Substitutions in a minibinder against an AfaD family invasin

The target is an AfaD family invasin from Enterobacterales.

Target sequence: MTATLKCGLMAAMAAMALWSGHVQAAAAPQLTLQVRSGLSAGPVADGTLLAQGTVTSGDAHSGFWVWSEATQNGAPQRYLLSGKGNRGNRISVRLTGRGWQPDVAQGRGVVLMSSDYSAGFSVEADGAQTLPADTWSLQLQAVTLLP

Starting binder sequence: MSERERLIEAGLLRRMSLEVEIGITEDGDLPYQLASWSVDGERPRRYAVLPPSRNPERAREARAAALARLAA

The two are predicted to dock like this:
């Protein structure tokens, strides 16, 4: 009687362990963006740093995908922002960084294939341009890539 | 729709969303940076980053403006 009950319990726990071995939702990565201080209006060169970002995940992963919902500017990593004070003001930015590749397969954002805890990326001026004095909202999204 | 987008839509990948105001000023002194973040659009949290300022009056103004924006 008691041995049969204990065997049933062990079988139920094993069944639950098998179900737990199926897909679980991956937690969202942490994402931070530090806007460069001292950035002034005026001409800038291609690649001028505007902000530095960090994406972090403690869950098992094979990579990170970072993108923006801003208007794309001819490539997955390139975006066009309009000024919040003056909608006629525009700046061109791009996502870049060591090991990050434009996600040409998805057509949106950049991907880093890495299992590291964290990874850095940059938001840069995309081409030489004049930065107007204004405020822009940069919206970023991130997920981890499954192992 | 891509596989990653399908996984997000199905709730199998959780998505981080971050919005940051990027200010560009004539003198290059940003009074503060505001950020809003959420996971899958749920329970947005807001914070401010106060850039360094060598001007005490600007530092006080930036702190007050950031606190007012966070209270709104």
């Amino acid at each position: 009687m008691t041995a049969t009950l204990k065997c049933g319990l062990m079988a139920a726990m094993a069944a639950m362990a098998l179900w737990s071995g199926h897909v679980q939702a991956a937690a969202a990565p942490q994402l931070t963006l530090q806007v460069r201080s001292g950035l002034s209006a005026g001409p800038v060169a291609d690649g001028t740093l505007l902000a530095q970002g960090t994406v972090t995940s403690g869950d098992a992963h094979s990579g990170f995908w970072v993108w923006s919902e801003a208007t794309q500017n001819g490539a997955p990593q390139r975006y066009l922002l309009s000024g919040k004070g003056n909608r006629g003001n525009r700046i061109s930015v791009r996502l870049t960084g060591r090991g990050w590749q434009p996600d040409v397969a998805q057509g949106r954002g950049v991907v880093l294939m890495s299992s590291d805890y964290s990874a850095g990326f940059s938001v840069e001026a995309d081409g030489a341009q004049t930065l107007p004095a204004d405020t822009w909202s940069l919206q970023l999204q991130a997920v981890t890539l499954l192992p | 729709m891509s596989e990653r987008e399908r996984l997000i839509e199905a709730g199998l990948l959780r998505r981080m969303s971050l919005e940051v105001e990027i200010g560009i000023t004539e003198d290059g002194d940003l009074p503060y940076q505001l950020a809003s973040w959420s996971v899958d659009g749920e329970r947005p949290r807001r914070y401010a980053v106060l850039p360094p300022s060598r001007n005490p009056e600007r530092a006080r103004e930036a702190r007050a403006a950031a606190l007012a924006r966070l209270a709104a």

Every structure and outcome here is computed, and nothing about binding has been measured.

What does R4→A, in the binder's first helix, do to the starting design?

Prediction: affinity is essentially unchanged. R4 forms a salt bridge with target D103 and packs against target W65 and L145. Alanine keeps only W65, which binder E5 now touches too. The salt bridge seems dispensable, or its loss is offset. The starting sequence remains the working design.

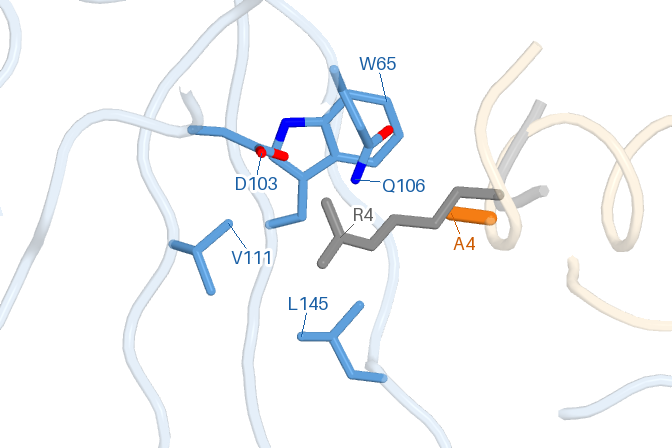
R4→A beside target W65, D103 and L145, with the old side chain in gray, the new one in orange and target residues in blue. Dashes in these pictures mark polar contacts in a single prediction; the text follows the consensus of the predictions, so the two can differ.

How does the binder respond to G28→L, in the loop after its first strand?

Prediction: the substitution is expected to hurt. Glycine grazes target G38, L39 and S40, and leucine, for all its bulk, only brushes G38 and S40. Binder Q33 gains a hydrogen bond to the backbone of target L33, but the loop may need glycine's flexibility more. G28 stays.

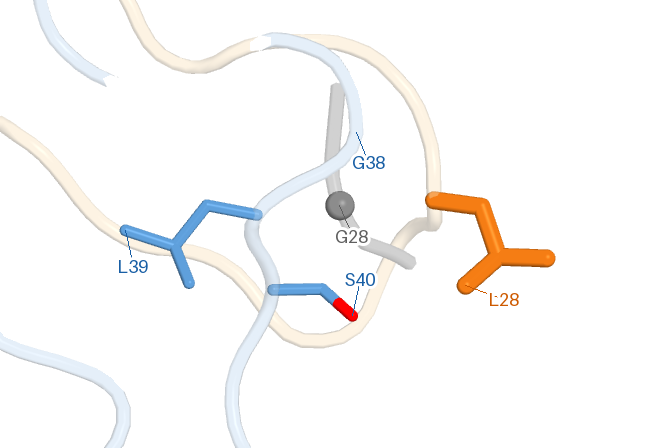
G28→L with target G38, L39 and S40.

What about G28→A/Q33→D, which alters the same loop and the binder's second strand?

Prediction: affinity falls sharply. The complex can no longer be modelled with confidence, so there are no new contacts to interpret. The pair removes a flexible glycine and puts a charge where binder Q33 rested on the hydrophobic target V35. Either could be responsible, and neither is kept.

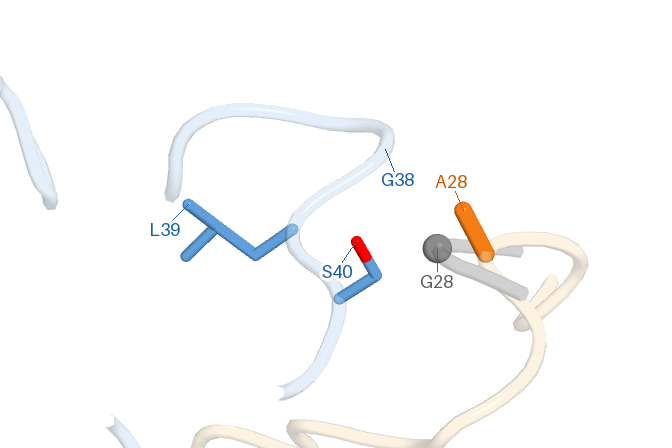
G28→A with target G38, L39 and S40.

Where does E19→I/E26→D, in the binder's first strand and the following loop, leave us?

Prediction: the pair is inferior by the score and is dropped. E19 hydrogen-bonds to target S137, which isoleucine cannot do; it leans on target Q139 instead. E26 packs against target A133, which the shorter aspartate hardly reaches. The salt bridge from binder E5 to target R108 also disappears. We cannot divide the cost between the two substitutions.

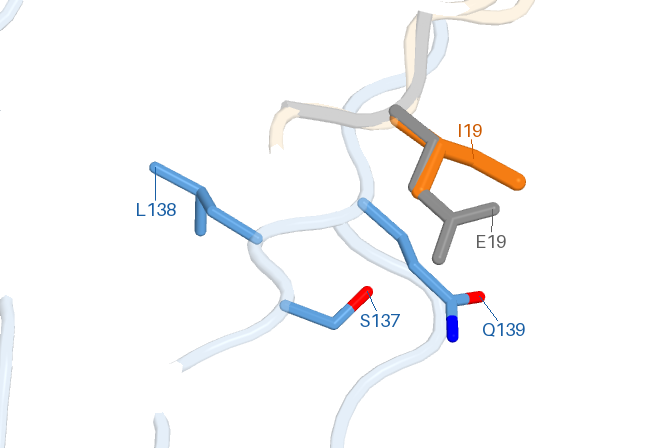
E19→I with target S137, L138 and Q139.

Suppose we try G11→Y/E19→K, in the loop after the binder's first helix and in its first strand?

Prediction: affinity is much lower. G11 lies just within reach of target A25, while tyrosine finds no lasting partner. Lysine gives up target S137 for Q139. Further away, binder S2 loses its hydrogen bond to target Q106, and binder R4 loses target W65 and D103. The helix may have shifted, though we cannot say which substitution would move it. Both are discarded.

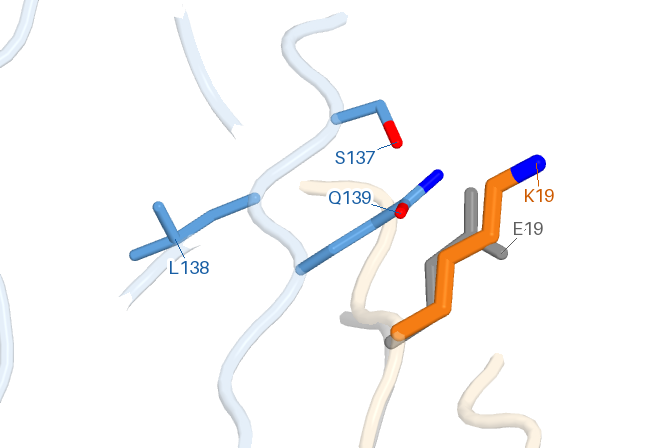
E19→K with target S137, L138 and Q139.

What follows from V20→I, in the middle of the binder's first strand?

Prediction: this is expected to strengthen binding. Valine packs against target L33 and pairs through its backbone with target L138. Isoleucine does both and also reaches target V35. It keeps the β-branching that suits a strand, and its extra carbon probably fills this hydrophobic patch more fully. I20 enters the working design.

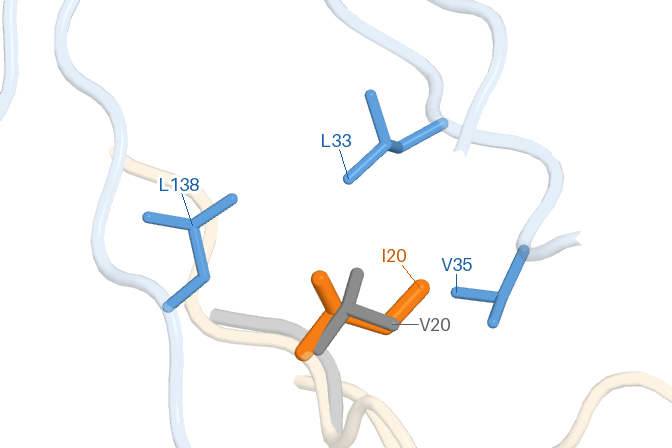
V20→I with target L33, V35 and L138.

And L18→I, two positions earlier on that strand?

Prediction: affinity falls. Leucine rests on target L31 and T32. Isoleucine keeps L31 and the backbone hydrogen bond to target L140, but trades T32 for packing against L140. Since the two residues are isomers, shape is the likely issue: leucine branches further from the backbone. L18 is retained.

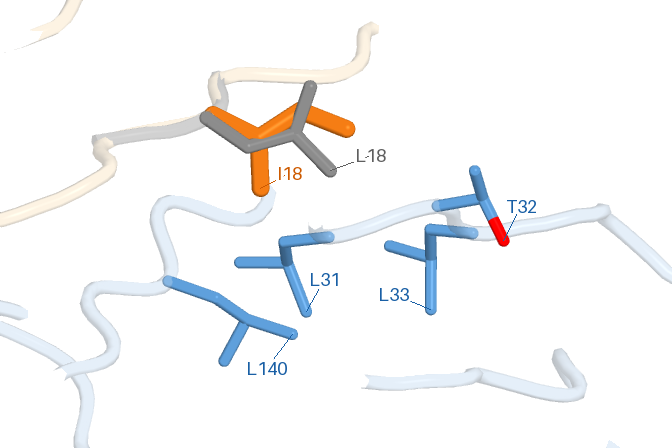
L18→I with target L31, T32, L33 and L140.

How does S17→M, next door on the binder strand, compare with the working design?

Prediction: it is expected to weaken binding. The serine hydrogen-bonds to target Q141, whereas methionine merely lies against it. Binder I8 picks up target W67, but along the strand, binder E19, I20 and I22 lose packing against target S137, V35 and L138, respectively. A small polar residue appears to seat the strand better, and S17 stays.

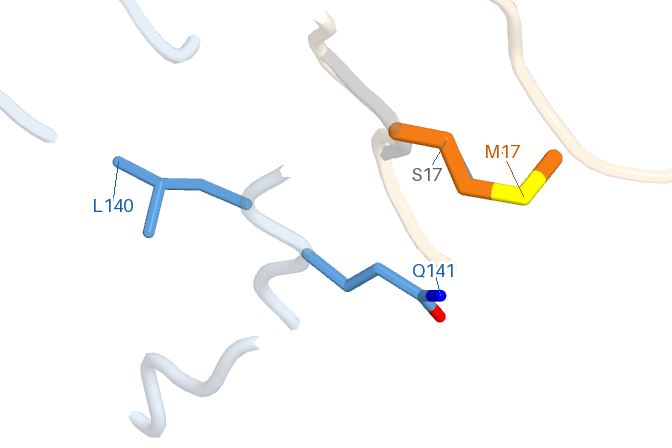
S17→M with target L140 and Q141.

What happens with E19→T, this time with no accompanying substitution?

Prediction: affinity is lower. Glutamate hydrogen-bonds to target S137 and packs against it and Q139. Threonine touches only Q139, and binder R15 loses its hydrogen bond to target Q141. Though polar and well suited to strands, threonine may be too short to replace glutamate here. It is not adopted.

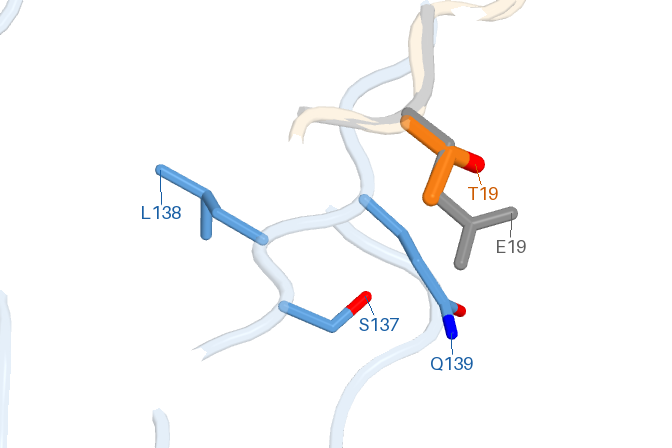
E19→T with target S137, L138 and Q139.

What is the effect of E21→Q, which neutralizes a charge on the binder's first strand?

Prediction: the substitution is expected to hurt. E21 forms a salt bridge with target K84 and packs against target T135; glutamine only rests on K84. Binder Q33 gains hydrogen bonds to the target backbone and binder I8 reaches target W67, while binder L18 and E19 lose some packing. With side-chain size almost constant, the missing charge is the simplest explanation. E21 remains.

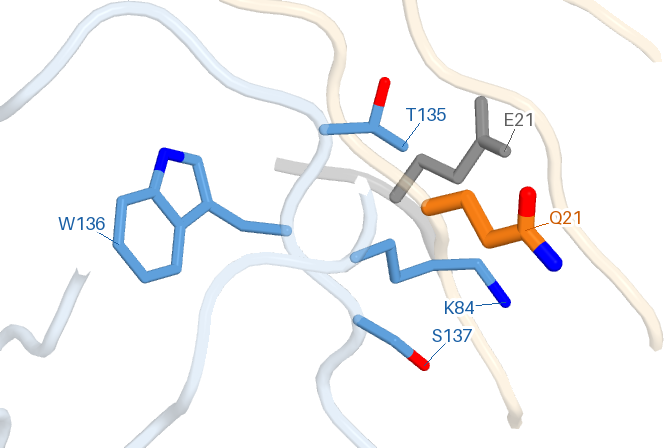
E21→Q with target K84, T135, W136 and S137.

What do we get from D27→L, in the loop after that binder strand?

Prediction: affinity drops steeply. Aspartate only skims target S40, and leucine has no stable contact with the target. Binder I20 loses target V35, and binder I24 loses target L131. So light an original contact hardly explains so large an effect. Aspartate often stabilizes turns, and it may do so here, positioning the strand. D27 is kept.

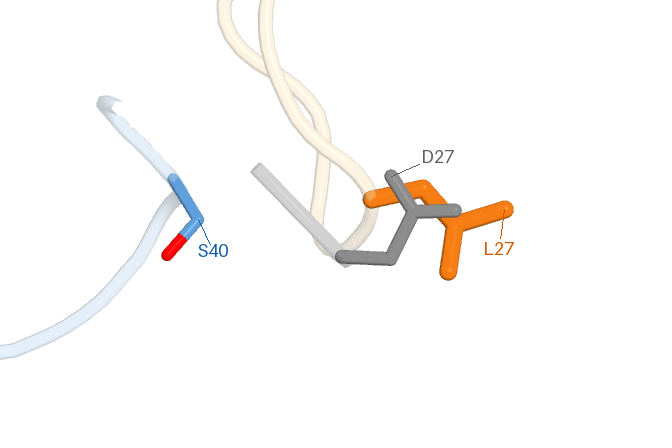
D27→L with target S40.

How does L18→V fare on the binder's first strand?

Prediction: it is inferior by the score. Valine preserves the contact with target L31 and the backbone bond to target L140, but misses target T32. Both β-branched replacements lose T32, which suggests that leucine's shape and reach suit this spot. The working design keeps leucine.

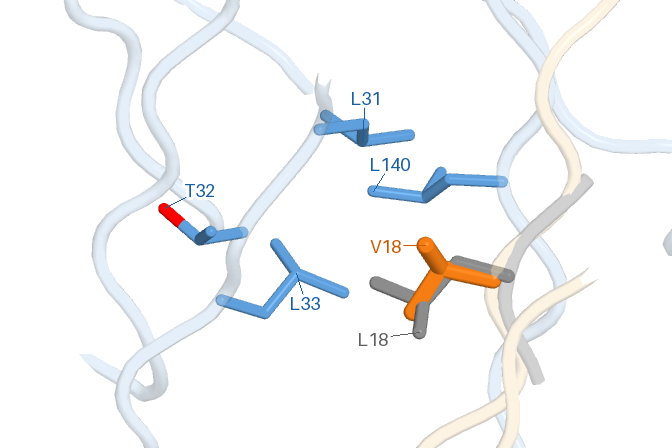
L18→V with target L31, T32, L33 and L140.

What would you expect of Q33→V, on the binder's second strand?

Prediction: affinity falls. Both side chains pack against target V35. Binder W37 gains a hydrogen bond to the backbone of target L31, but binder R15 loses its bond to target Q141, and binder L18 and E19 lose packing against target T32 and S137. A more hydrophobic residue seems to add nothing locally and may unsettle the neighboring strand. Q33 stays.

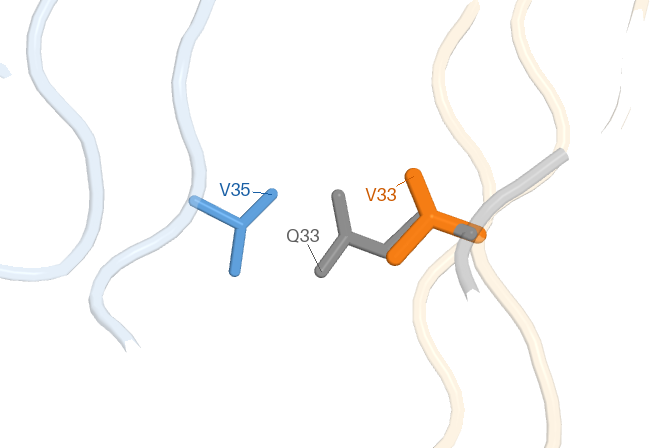
Q33→V with target V35.

Does T25→K, just past the end of the binder's first strand, change anything?

Prediction: it is expected to weaken binding. Threonine and lysine make the same backbone hydrogen bond to target A41, and no other contact changes. The contacts leave this result unexplained, and T25 is retained.

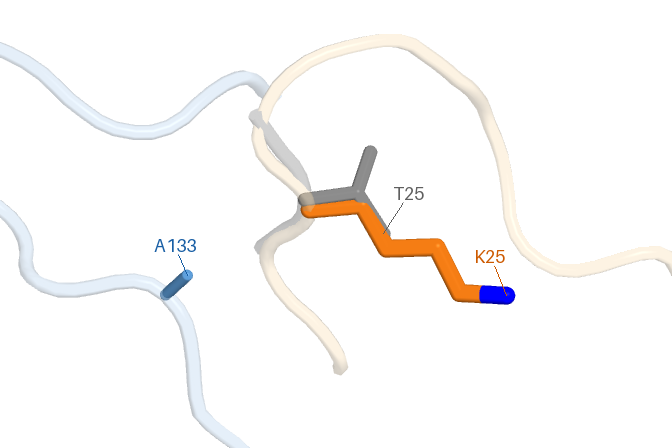
T25→K with target A133.

What comes of P51→F, in the loop after the binder's third strand?

Prediction: affinity rises. Proline has no persistent contact with the target, whereas phenylalanine packs against target V35 and S37. Binder Q33 also gains hydrogen bonds to the backbone of target L33 and V35. Those same bonds appeared with E21→Q without a net benefit, so the ring's cover of V35 is a plausible source of the gain. F51 joins I20 in the working design.

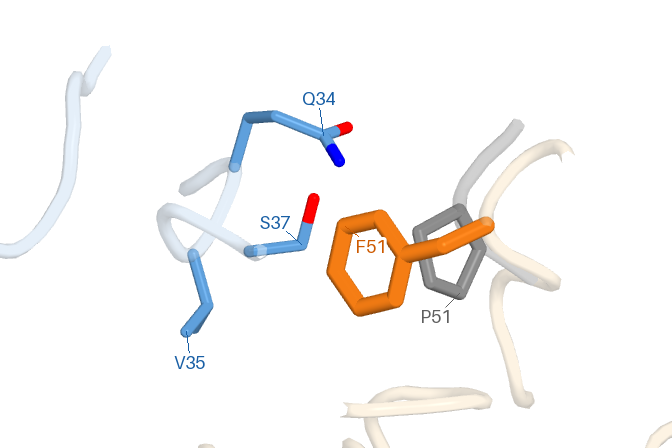
P51→F with target Q34, V35 and S37.

Where does E19→Q/I22→Y, both on the binder's first strand, take us?

Prediction: affinity is far lower. Glutamine preserves the hydrogen bond to target S137 and the packing against target Q139. Tyrosine keeps target V35 and the backbone bond to target W136, but packs against W136 in place of L138. Binder R14, S17 and I20 lose contacts with target A25, Q141 and V35, respectively. The ring may crowd the strand, but the lost charge at 19 could also matter. Neither substitution is kept.

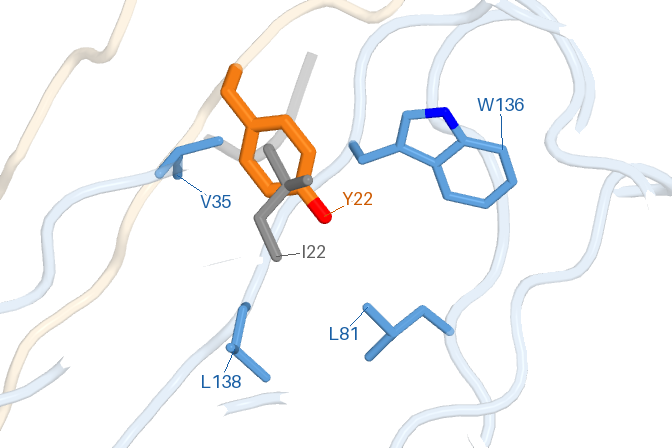
I22→Y with target V35, L81, W136 and L138.

And what of I22→A/W37→N, on the binder's first and second strands?

Prediction: the pair is superior by the score. Alanine keeps the backbone bond to target W136 but gives up packing against target V35 and L138. Neither residue at binder position 37 touches the target steadily. Binder L13, L30 and Q33 gain packing against target V143, V35 and Q34, respectively, while binder E19 loses its hydrogen bond to target S137, I20 loses V35, and E26 loses target A133. Less bulk may let the binder settle differently, but neither substitution can be credited alone. Both are carried forward.

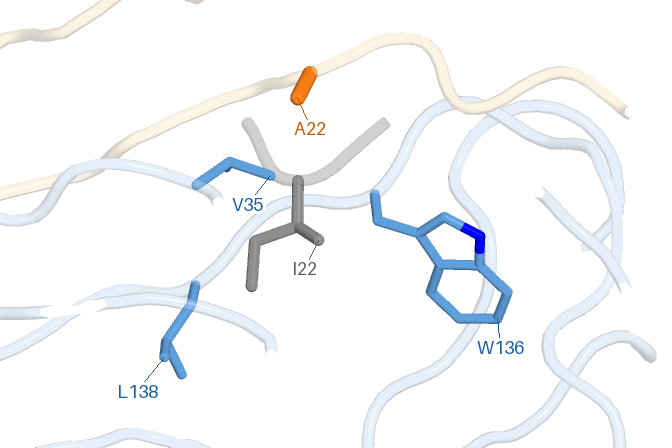
I22→A with target V35, W136 and L138.

The best design overall carries V20→I/I22→A/W37→N/P51→F. Its predicted affinity is much higher than that of the starting design, and its interface is modelled with confidence.

Final binder sequence: MSERERLIEAGLLRRMSLEIEAGITEDGDLPYQLASNSVDGERPRRYAVLFPSRNPERAREARAAALARLAA

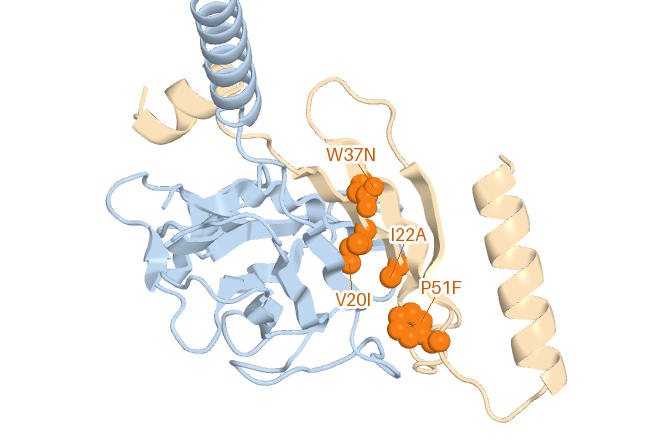
The final complex, with the target in pale blue, the binder in pale orange and the side chains that differ from the start as orange spheres.

So what does this target want from a binder? The predictions favor a strand in which binder positions 16, 18, 20, 22 and 24 pair through the backbone with target A142, L140, L138, W136 and D134. Its hydrophobic side chains need particular shapes: leucine at 18 against target L31 to L33, and isoleucine at 20 against L33. Alanine suffices at 22, at least alongside N37. Binder M16 and I24 pack at either end, though neither was varied.

On the strand's other face, the predictions favor polar residues: serine at 17 for target Q141, glutamate at 21 for target K84, and glutamate at 19, even though its bond to target S137 is absent from the final model. Beyond the strand, they favor phenylalanine at binder position 51 over target V35, and glutamine at 33 to meet the target backbone. The binder's first helix adds contacts, but its R4 appears replaceable.

The predictions argue against β-branched residues at binder position 18, methionine at 17, neutralizing E21, and replacing T25, D27 or G28 in the loop, however lightly it touches the target. Tyrosine at 11 or 22 also warrants caution, although each was tried only as part of a pair.